Side-chain preferences of a nanobody modelled against a bacterial nuclease-domain protein

The target is a bacterial protein annotated as a predicted pPIWI-associating nuclease group 2 domain-containing protein.

Target sequence: MDDKNRMLRRKIVVAVQATDYQDTQAWSDLDLLSTSTQIDTVETFENEIRFEGDQFQGPLTWYVVLRYGMNTDDPLETSESFPGTFHGRVVDSEPVIDDMTVDTSSFHGEIADHDASDF

Starting nanobody, numbered sequentially along the chain: QVQLQESGGGLVQAGGSLRLSCTTSGFTYDDPIVSWFRQAPGEEREFVGAINWRGDKTDYADSVKGRFTISRDNAKNTFYLQMNSLKTEDTAVYYCARLDIDPSRRLGRVWGQGTQVTVSS

This is the structural model for those sequences.
Amino acid sequence: MDDKNRMLRRKIVVAVQATDYQDTQAWSDLDLLSTSTQIDTVETFENEIRFEGDQFQGPLTWYVVLRYGMNTDDPLETSESFPGTFHGRVVDSEPVIDDMTVDTSSFHGEIADHDASDF
Amino acid sequence: QVQLQESGGGLVQAGGSLRLSCTTSGFTYDDPIVSWFRQAPGEEREFVGAINWRGDKTDYADSVKGRFTISRDNAKNTFYLQMNSLKTEDTAVYYCARLDIDPSRRLGRVWGQGTQVTVSS
Repeated sequence: MDDKNRMLRRKIVVAVQATDYQDTQAWSDLDLLSTSTQIDTVETFENEIRFEGDQFQGPLTWYVVLRYGMNTDDPLETSESFPGTFHGRVVDSEPVIDDMTVDTSSFHGEIADHDASDF
Repeated sequence: QVQLQESGGGLVQAGGSLRLSCTTSGFTYDDPIVSWFRQAPGEEREFVGAINWRGDKTDYADSVKGRFTISRDNAKNTFYLQMNSLKTEDTAVYYCARLDIDPSRRLGRVWGQGTQVTVSS
């Protein structure tokens, strides 16, 4: 990877970290999972960003706190992580993040099954 | 304690429609997400879709997007799966499920008993 792409990769990481995450498609999917979802942090993978023309995309990991039982004195908080992607384009040599997504399918498959009588 | 009861299953021709219902009771926590799953003979249960407690955010498996709609009526503690443009591959036992917190403070999914949907060609 040449030096131009190294600088651009770092600018993209900064742009991802500066994004208002509540304006993304990922927020819609994360907000579904609990009554008060909080995004804790986002991990980026600079060396895995791919370029096609003036467009780019790359992987990321969402770290979130999911909250349940907010109607009680003792709500449950769980820390979870989900893979995702971002994509965008370069405009006047600066990256623009177009959207960010998340794959929450593991949530639906990884929650333990309980018999109704156990509760 | 907690209970989920599905109803509305049956036999329907391909291209037809069917509405499933799920009535819930006995839960002590706010219901953050209510889901539909299905299981065809010899297959694992697969996610169909989910709706949040506000009723304003949904998620669907790709195989059903545009054909199935989840809704809920909180006054009746009931949520629905409207299935349109049914295909023979939609034949399965359909389960409703929701999250609850067990006595050990672990998040768990509680299931209904299921209702059979059979789509004939």

All structures and effects on binding described here are inferred by computation, not measured.

The first step applies T28H+D100M+L107A to the starting design, the initial template, and ranks worse. Binder Leu107 lies against target Tyr68 and Phe107, whereas alanine reaches only the phenylalanine, which suggests poorer hydrophobic packing. The binder's Met100 retains contact with target Phe119 and its His28 hydrogen-bonds to target Asp74, but the nanobody also shifts, so the cause is uncertain.

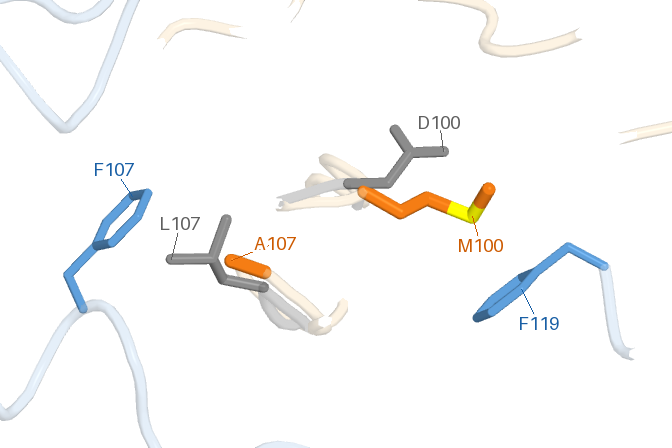
L107A and D100M (old side chains gray, new orange) near target Phe107 and Phe119 (blue), with the old binder overlaid on the new pose. In every panel, a dashed line is a polar contact in that particular model; the text goes by what most predictions agree on, which may be fewer bonds.

N52Y+W53Y+R106T ranks about level with the template, which is retained. Binder Tyr52 keeps the asparagine's contact with target Leu32 and adds a hydrogen bond to target His108, while Tyr53 loses the tryptophan's contact with target Thr35. Gain and loss may cancel, with binder position 106 peripheral throughout.

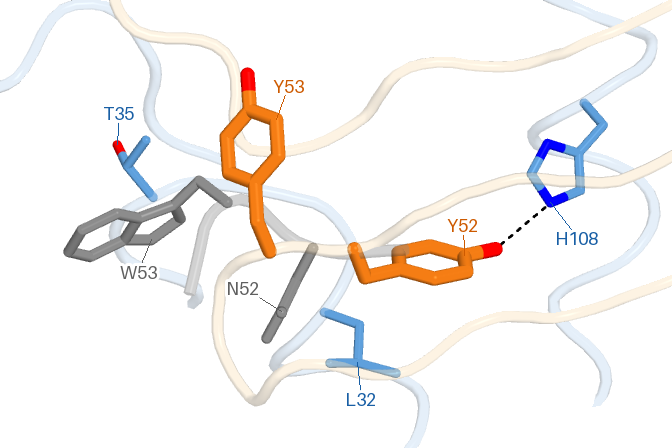
N52Y and W53Y with target Leu32, Thr35 and His108.

D30P+V110I is expected to reduce affinity. In the template, Asp30 hydrogen-bonds to target Asn71, and Val110 rests on target Ala116 and Phe119. Proline lacks a polar side chain and restricts the backbone, but the variant cannot be placed reliably enough to test that explanation.

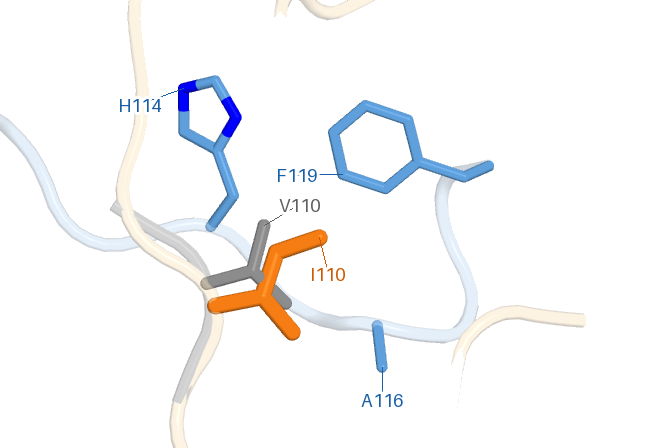
V110I with target His114, Ala116 and Phe119.

With W53Y+R105G the design ranks worse. Binder Arg105 forms a salt bridge with target Asp74, hydrogen-bonds to the target backbone at Asp74 and Pro75, and lies along target Leu76. Glycine gives up nearly all of this, a plausible cost, although binder Tyr53 also loosens the contact with target Thr35.

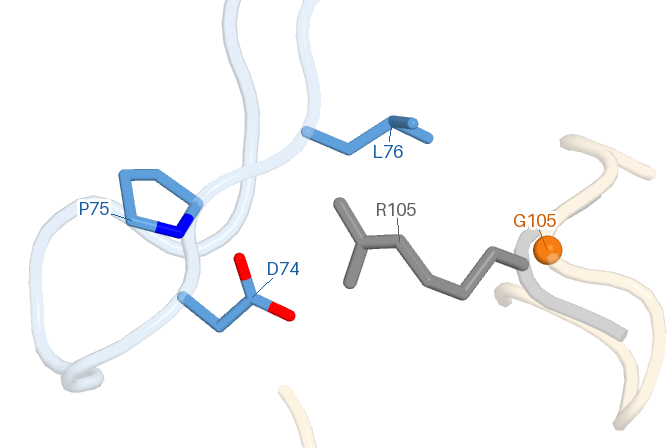
R105G with target Asp74, Pro75 and Leu76.

Y29F+L99P+G108A ranks worse and yields no dependable model of the complex. The template's Tyr29 meets target Gly69 and its Leu99 meets target Phe107, while its Gly108 only skims the surface. Proline might distort the base of CDR3, but the three effects cannot be separated.

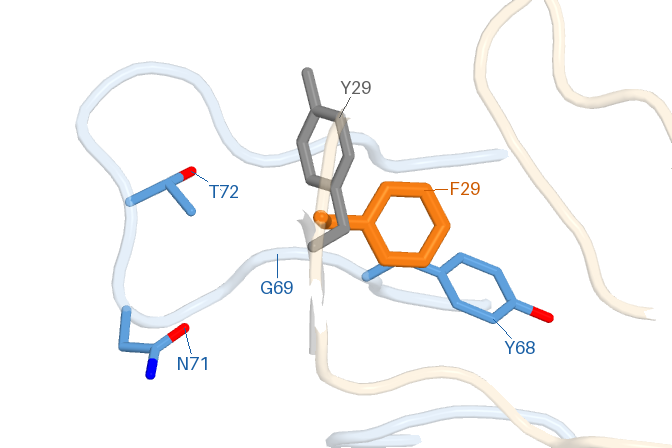
Y29F with target Tyr68, Gly69, Asn71 and Thr72.

V34S+K57R+G108L is expected to enhance affinity and becomes the template. Binder Lys57 merely rests against target Ser28 and Leu32. Arginine, whose broad guanidinium group can serve several partners, adds a hydrogen bond to that serine and a salt bridge to target Asp31. Binder Leu108 now packs against target His114, whereas position 34 stays outside the interface. Both Arg57 and Leu108 may contribute.

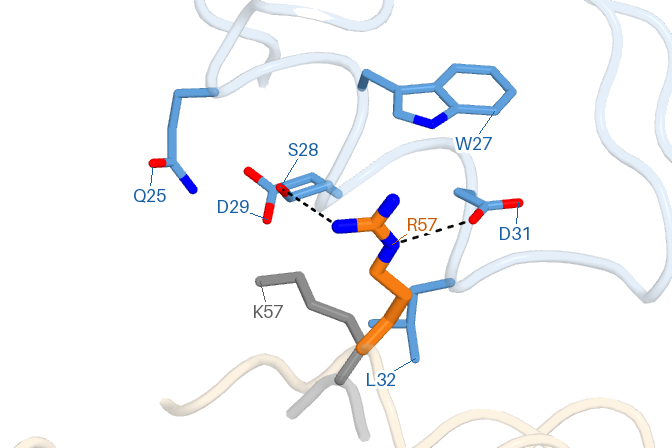
K57R amid target residues including Ser28, Asp31 and Leu32.

R57V+T58Y+R109Y leaves predicted affinity essentially unchanged and is not carried forward. Valine forfeits the contacts of binder Arg57, but in a shifted pose Tyr58 reaches target Leu32 and His108. Binder Tyr109, like the arginine before it, hydrogen-bonds to target His108, and it also packs on that residue and target Ile111 and Ala112. The added aromatic surface may offset the lost polar bonds.

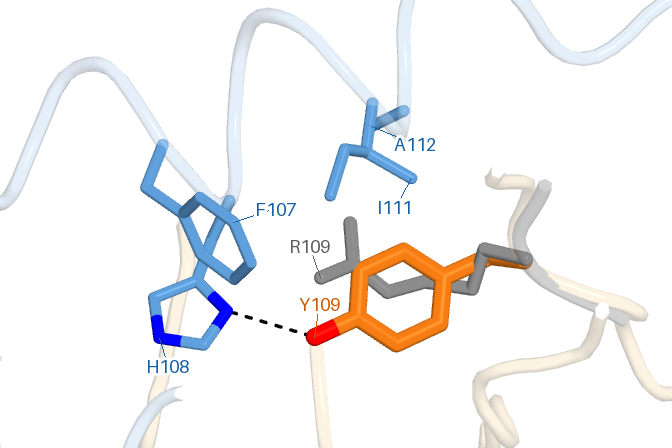
R109Y with target Phe107, His108, Ile111 and Ala112.

The pair I33M+D100W ranks worse. Binder Met33 adds target His108 to the existing contact with target Leu32, and Trp100 reaches target Phe119, which the aspartate does not hold in this template. However, backbone hydrogen bonds from binder Thr28 and Asp30 to target Asn71 disappear, so the larger side chains may unsettle CDR1.

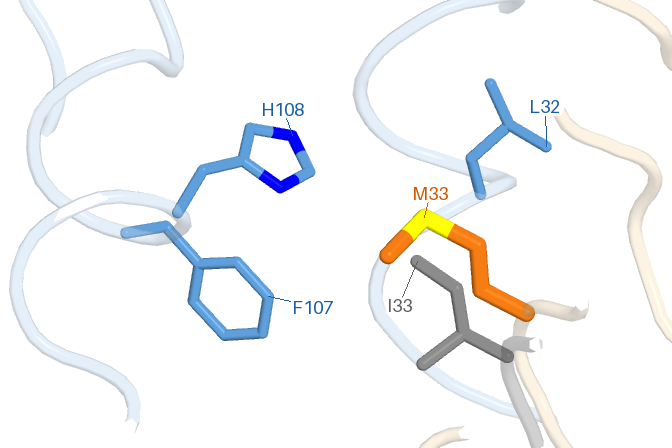
I33M with target Leu32, Phe107 and His108.

R57S+L107V is expected to reduce affinity sharply. No trustworthy pose emerges, so any explanation rests on the template. Serine is probably too short to replace binder Arg57 at target Ser28 and Asp31, and valine may not match the reach of binder Leu107 toward target Tyr68 and Ile111.

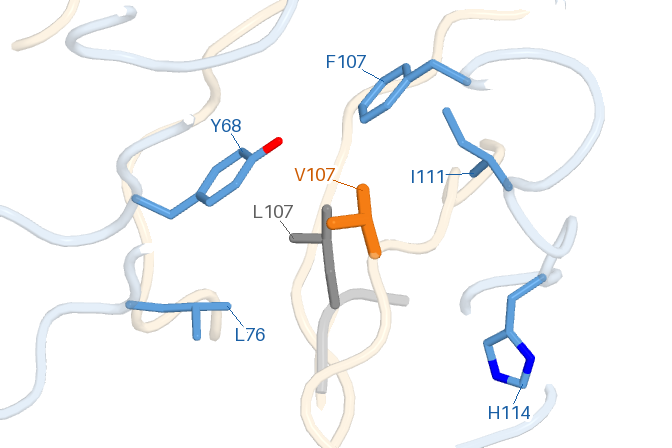
L107V with target Tyr68, Leu76, Phe107, Ile111 and His114.

Y29R+R57T+D102S ranks far worse. Binder Thr57 loses the arginine's bonds to target Ser28 and Asp31, and Arg29 loses the tyrosine's packing on target Thr72. CDR1 also releases target Asn71. Binder position 102 has no stable partner before or after, making the other two substitutions the likelier causes.

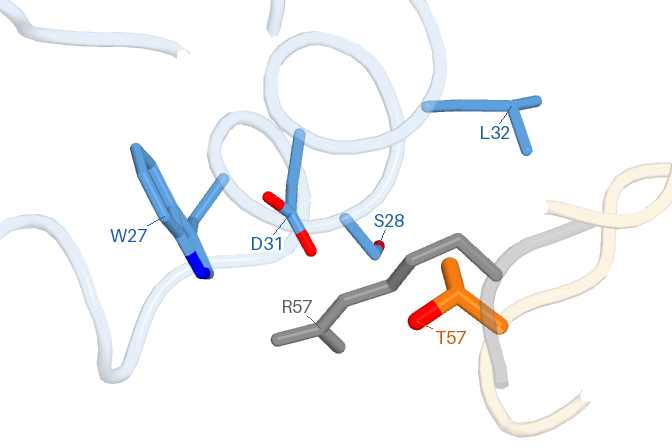
R57T with target Trp27, Ser28, Asp31 and Leu32.

D59Y+D102S ranks better and is adopted as the template. Binder Asp59 hydrogen-bonds to target His108 but sits close to the like charge of target Asp29. Tyrosine removes that charge and lays its ring against target Asp29, Leu32 and His108. Less repulsion and more packing probably explain the gain, though binder Ser102, which makes no lasting contact, may help indirectly.

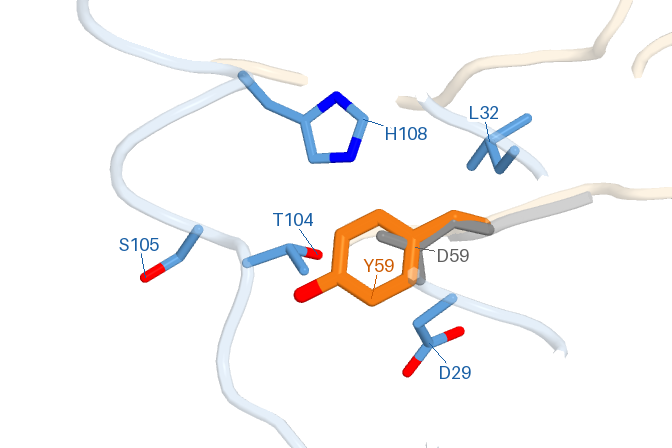
D59Y with target Asp29, Leu32, Thr104, Ser105 and His108.

For I51Y+R106Y+L107Y, a large reduction in affinity is expected. The template's Leu107 fits among target Tyr68, Leu76 and Ile111, while its Ile51 and Arg106 only graze the target. Tyrosine may be too bulky for the leucine's site, although no reliable structure supports this reading.

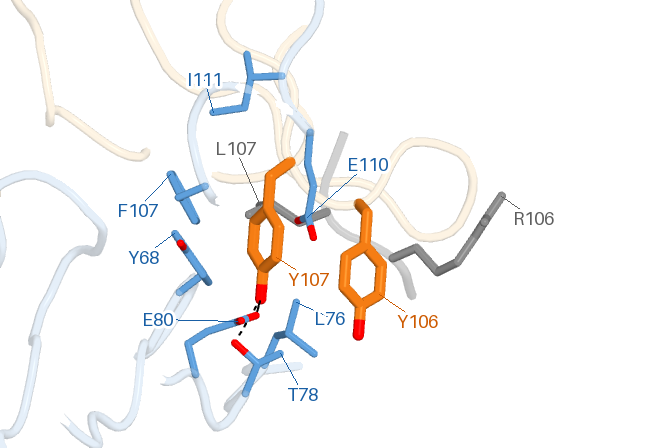
L107Y and R106Y near target residues including Tyr68, Leu76 and Ile111.

N52F+R106N ranks far worse. Binder Phe52 extends the asparagine's contact with target Leu32 to target Leu33 and His108, yet binder Arg57 loses its hold on target Ser28. The ring may gain surface at its neighbour's expense. Binder Asn106 loses only a faint contact with target Leu76, but also removes a positive charge near an acidic target.

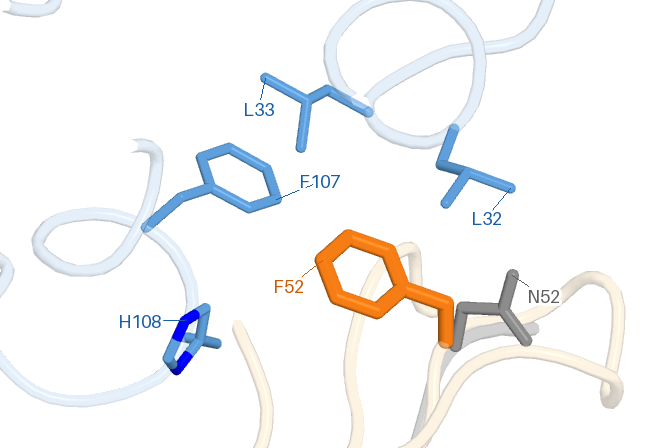
N52F with target Leu32, Leu33, Phe107 and His108, the old binder overlaid on the new pose.

The single substitution S104G ranks about the same, and the template stands. Neither serine nor glycine at this CDR3 position engages the target consistently, which fits the neutral result.

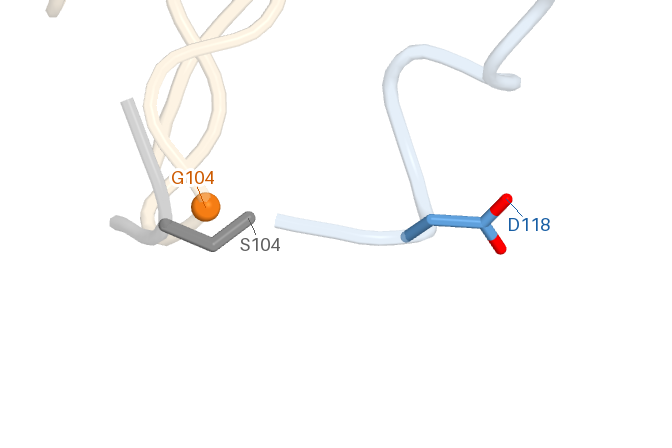
S104G with target Asp118.

N52Y+R57H+R106N is expected to reduce affinity greatly. Binder His57 still touches target Leu32 but lacks the arginine's bonds to target Ser28 and Asp31. The pose moves, with the binder's Tyr52 adding target Leu33 and its Asn106 making no stable contact. Since Tyr52 is tolerated in the second step, suspicion falls on the other substitutions or on the combination.

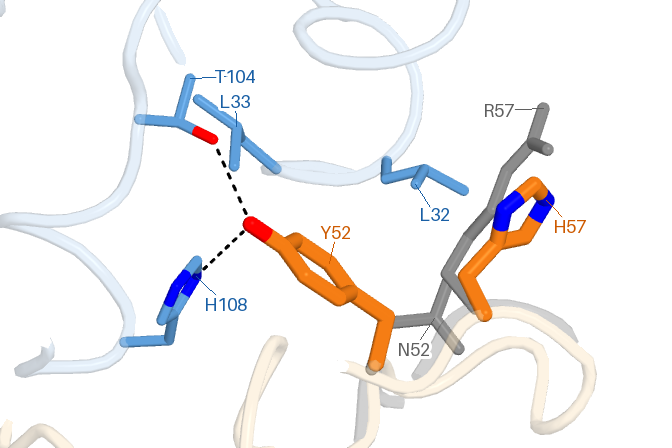
R57H and N52Y with target Leu32, Leu33, Thr104 and His108, the old binder overlaid on the new pose.

With D100E+R106Y+L108P the design ranks far worse. Binder Leu108 gives up its packing on target Ala112, and none of the new side chains makes a firm contact. The nanobody shifts, perhaps because proline constrains the CDR3 backbone.

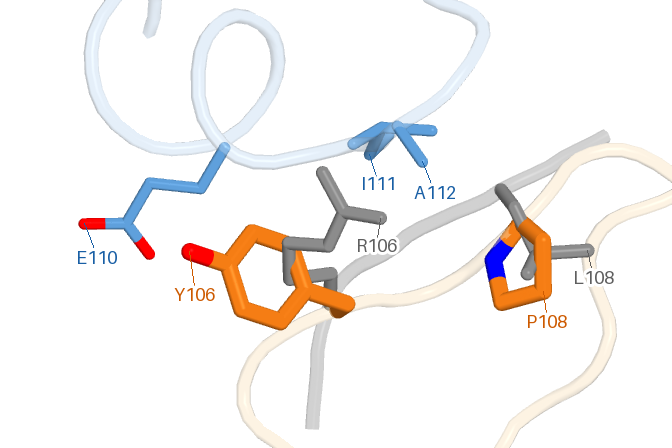
L108P and R106Y with target Glu110, Ile111 and Ala112, the old binder overlaid on the new pose.

P32T is expected to enhance affinity and is carried forward. Threonine itself touches target Tyr68 less than proline does, and CDR1 loses its backbone hydrogen bonds to target Asn71. In exchange, binder Tyr29 packs against target Tyr68 and Gly69 and hydrogen-bonds to the backbone of target Asp74. The benefit appears indirect, as removing proline may let the loop seat its tyrosine more closely.

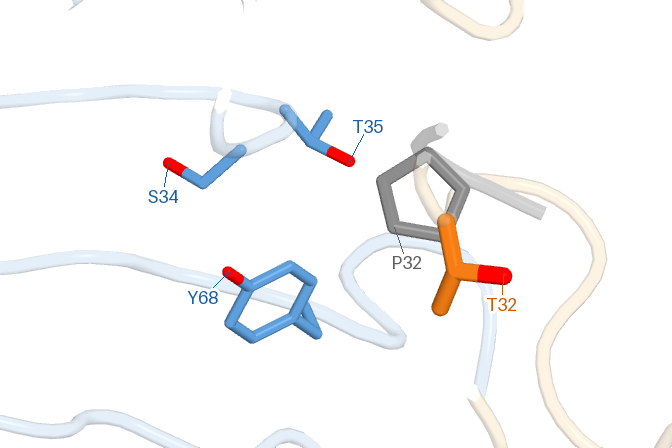
P32T with target Ser34, Thr35 and Tyr68.

T28A+I51N+S102R ranks far worse. In this template Ser102 touches target Phe119, a contact that arginine does not keep. Binder Leu108 also leaves that ring, and binder Arg54 loses its hydrogen bond to the backbone of target Thr35. The binder's Thr28 and Ile51 scarcely meet the target, but a polar residue at the usually buried position 51 could disturb CDR2.

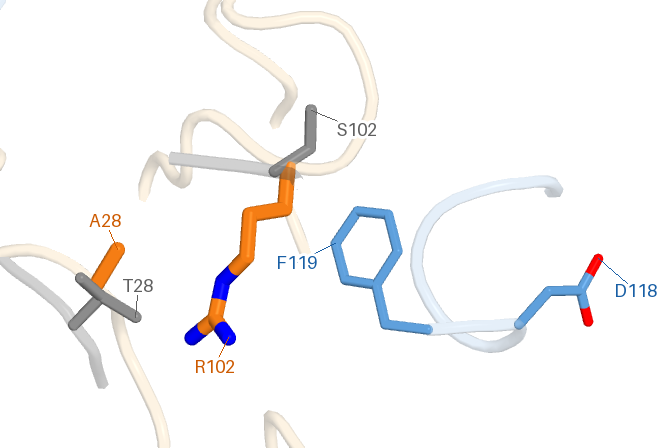
S102R and T28A with target Asp118 and Phe119.

Y59W is expected to reduce affinity. Binder Tyr59 spans target Asp29, Leu32 and His108, whereas tryptophan retains only the leucine. The site therefore seems to need a ring of the proper size and shape.

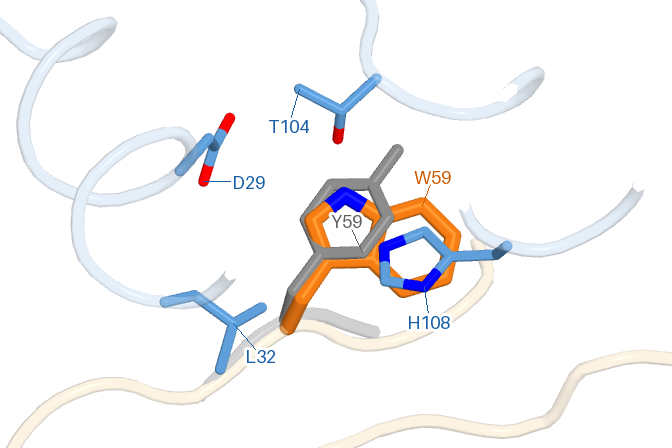
Y59W with target Asp29, Leu32, Thr104 and His108.

The best design of the series carries P32T+V34S+K57R+D59Y+D102S+G108L. It ranks far better than the start, and its interface is predicted with confidence.

Final sequence: QVQLQESGGGLVQAGGSLRLSCTTSGFTYDDTISSWFRQAPGEEREFVGAINWRGDRTYYADSVKGRFTISRDNAKNTFYLQMNSLKTEDTAVYYCARLDISPSRRLLRVWGQGTQVTVSS

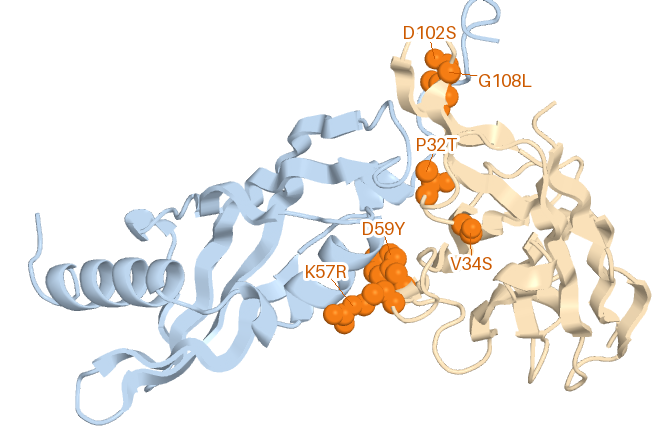
The final complex, with the target pale blue, the binder pale orange and side chains that differ from the start as orange spheres.

The predictions favor a binder that meets the target's acidic helix around Ser28 to Leu32 with positive charge and well-fitted packing. Binder Arg54 and Arg57 pair with target Asp31, while Tyr59, preferred to aspartate or tryptophan, bridges target Leu32 and His108. The target's Tyr68, Leu76 and Phe107 call for aliphatic side chains, supplied by binder Ile33, Leu99, Ile101 and Leu107. Binder Arg105 pairs with target Asp74, and Leu108 covers target Phe119. In CDR1, threonine is favored over proline at 32, with Tyr29 seated against target Tyr68 and the binder's own Asp31 hydrogen-bonding to target Thr35 and the target backbone at Gly69 and Met70.

The predictions disfavor resizing binder Leu107, stripping Arg105, shortening Arg57 without compensating contacts, and introducing proline into the binding loops, although these cautions rest on combined substitutions. Extra bulk is not favored for its own sake, especially where hydrogen bonds nearby are lost with it.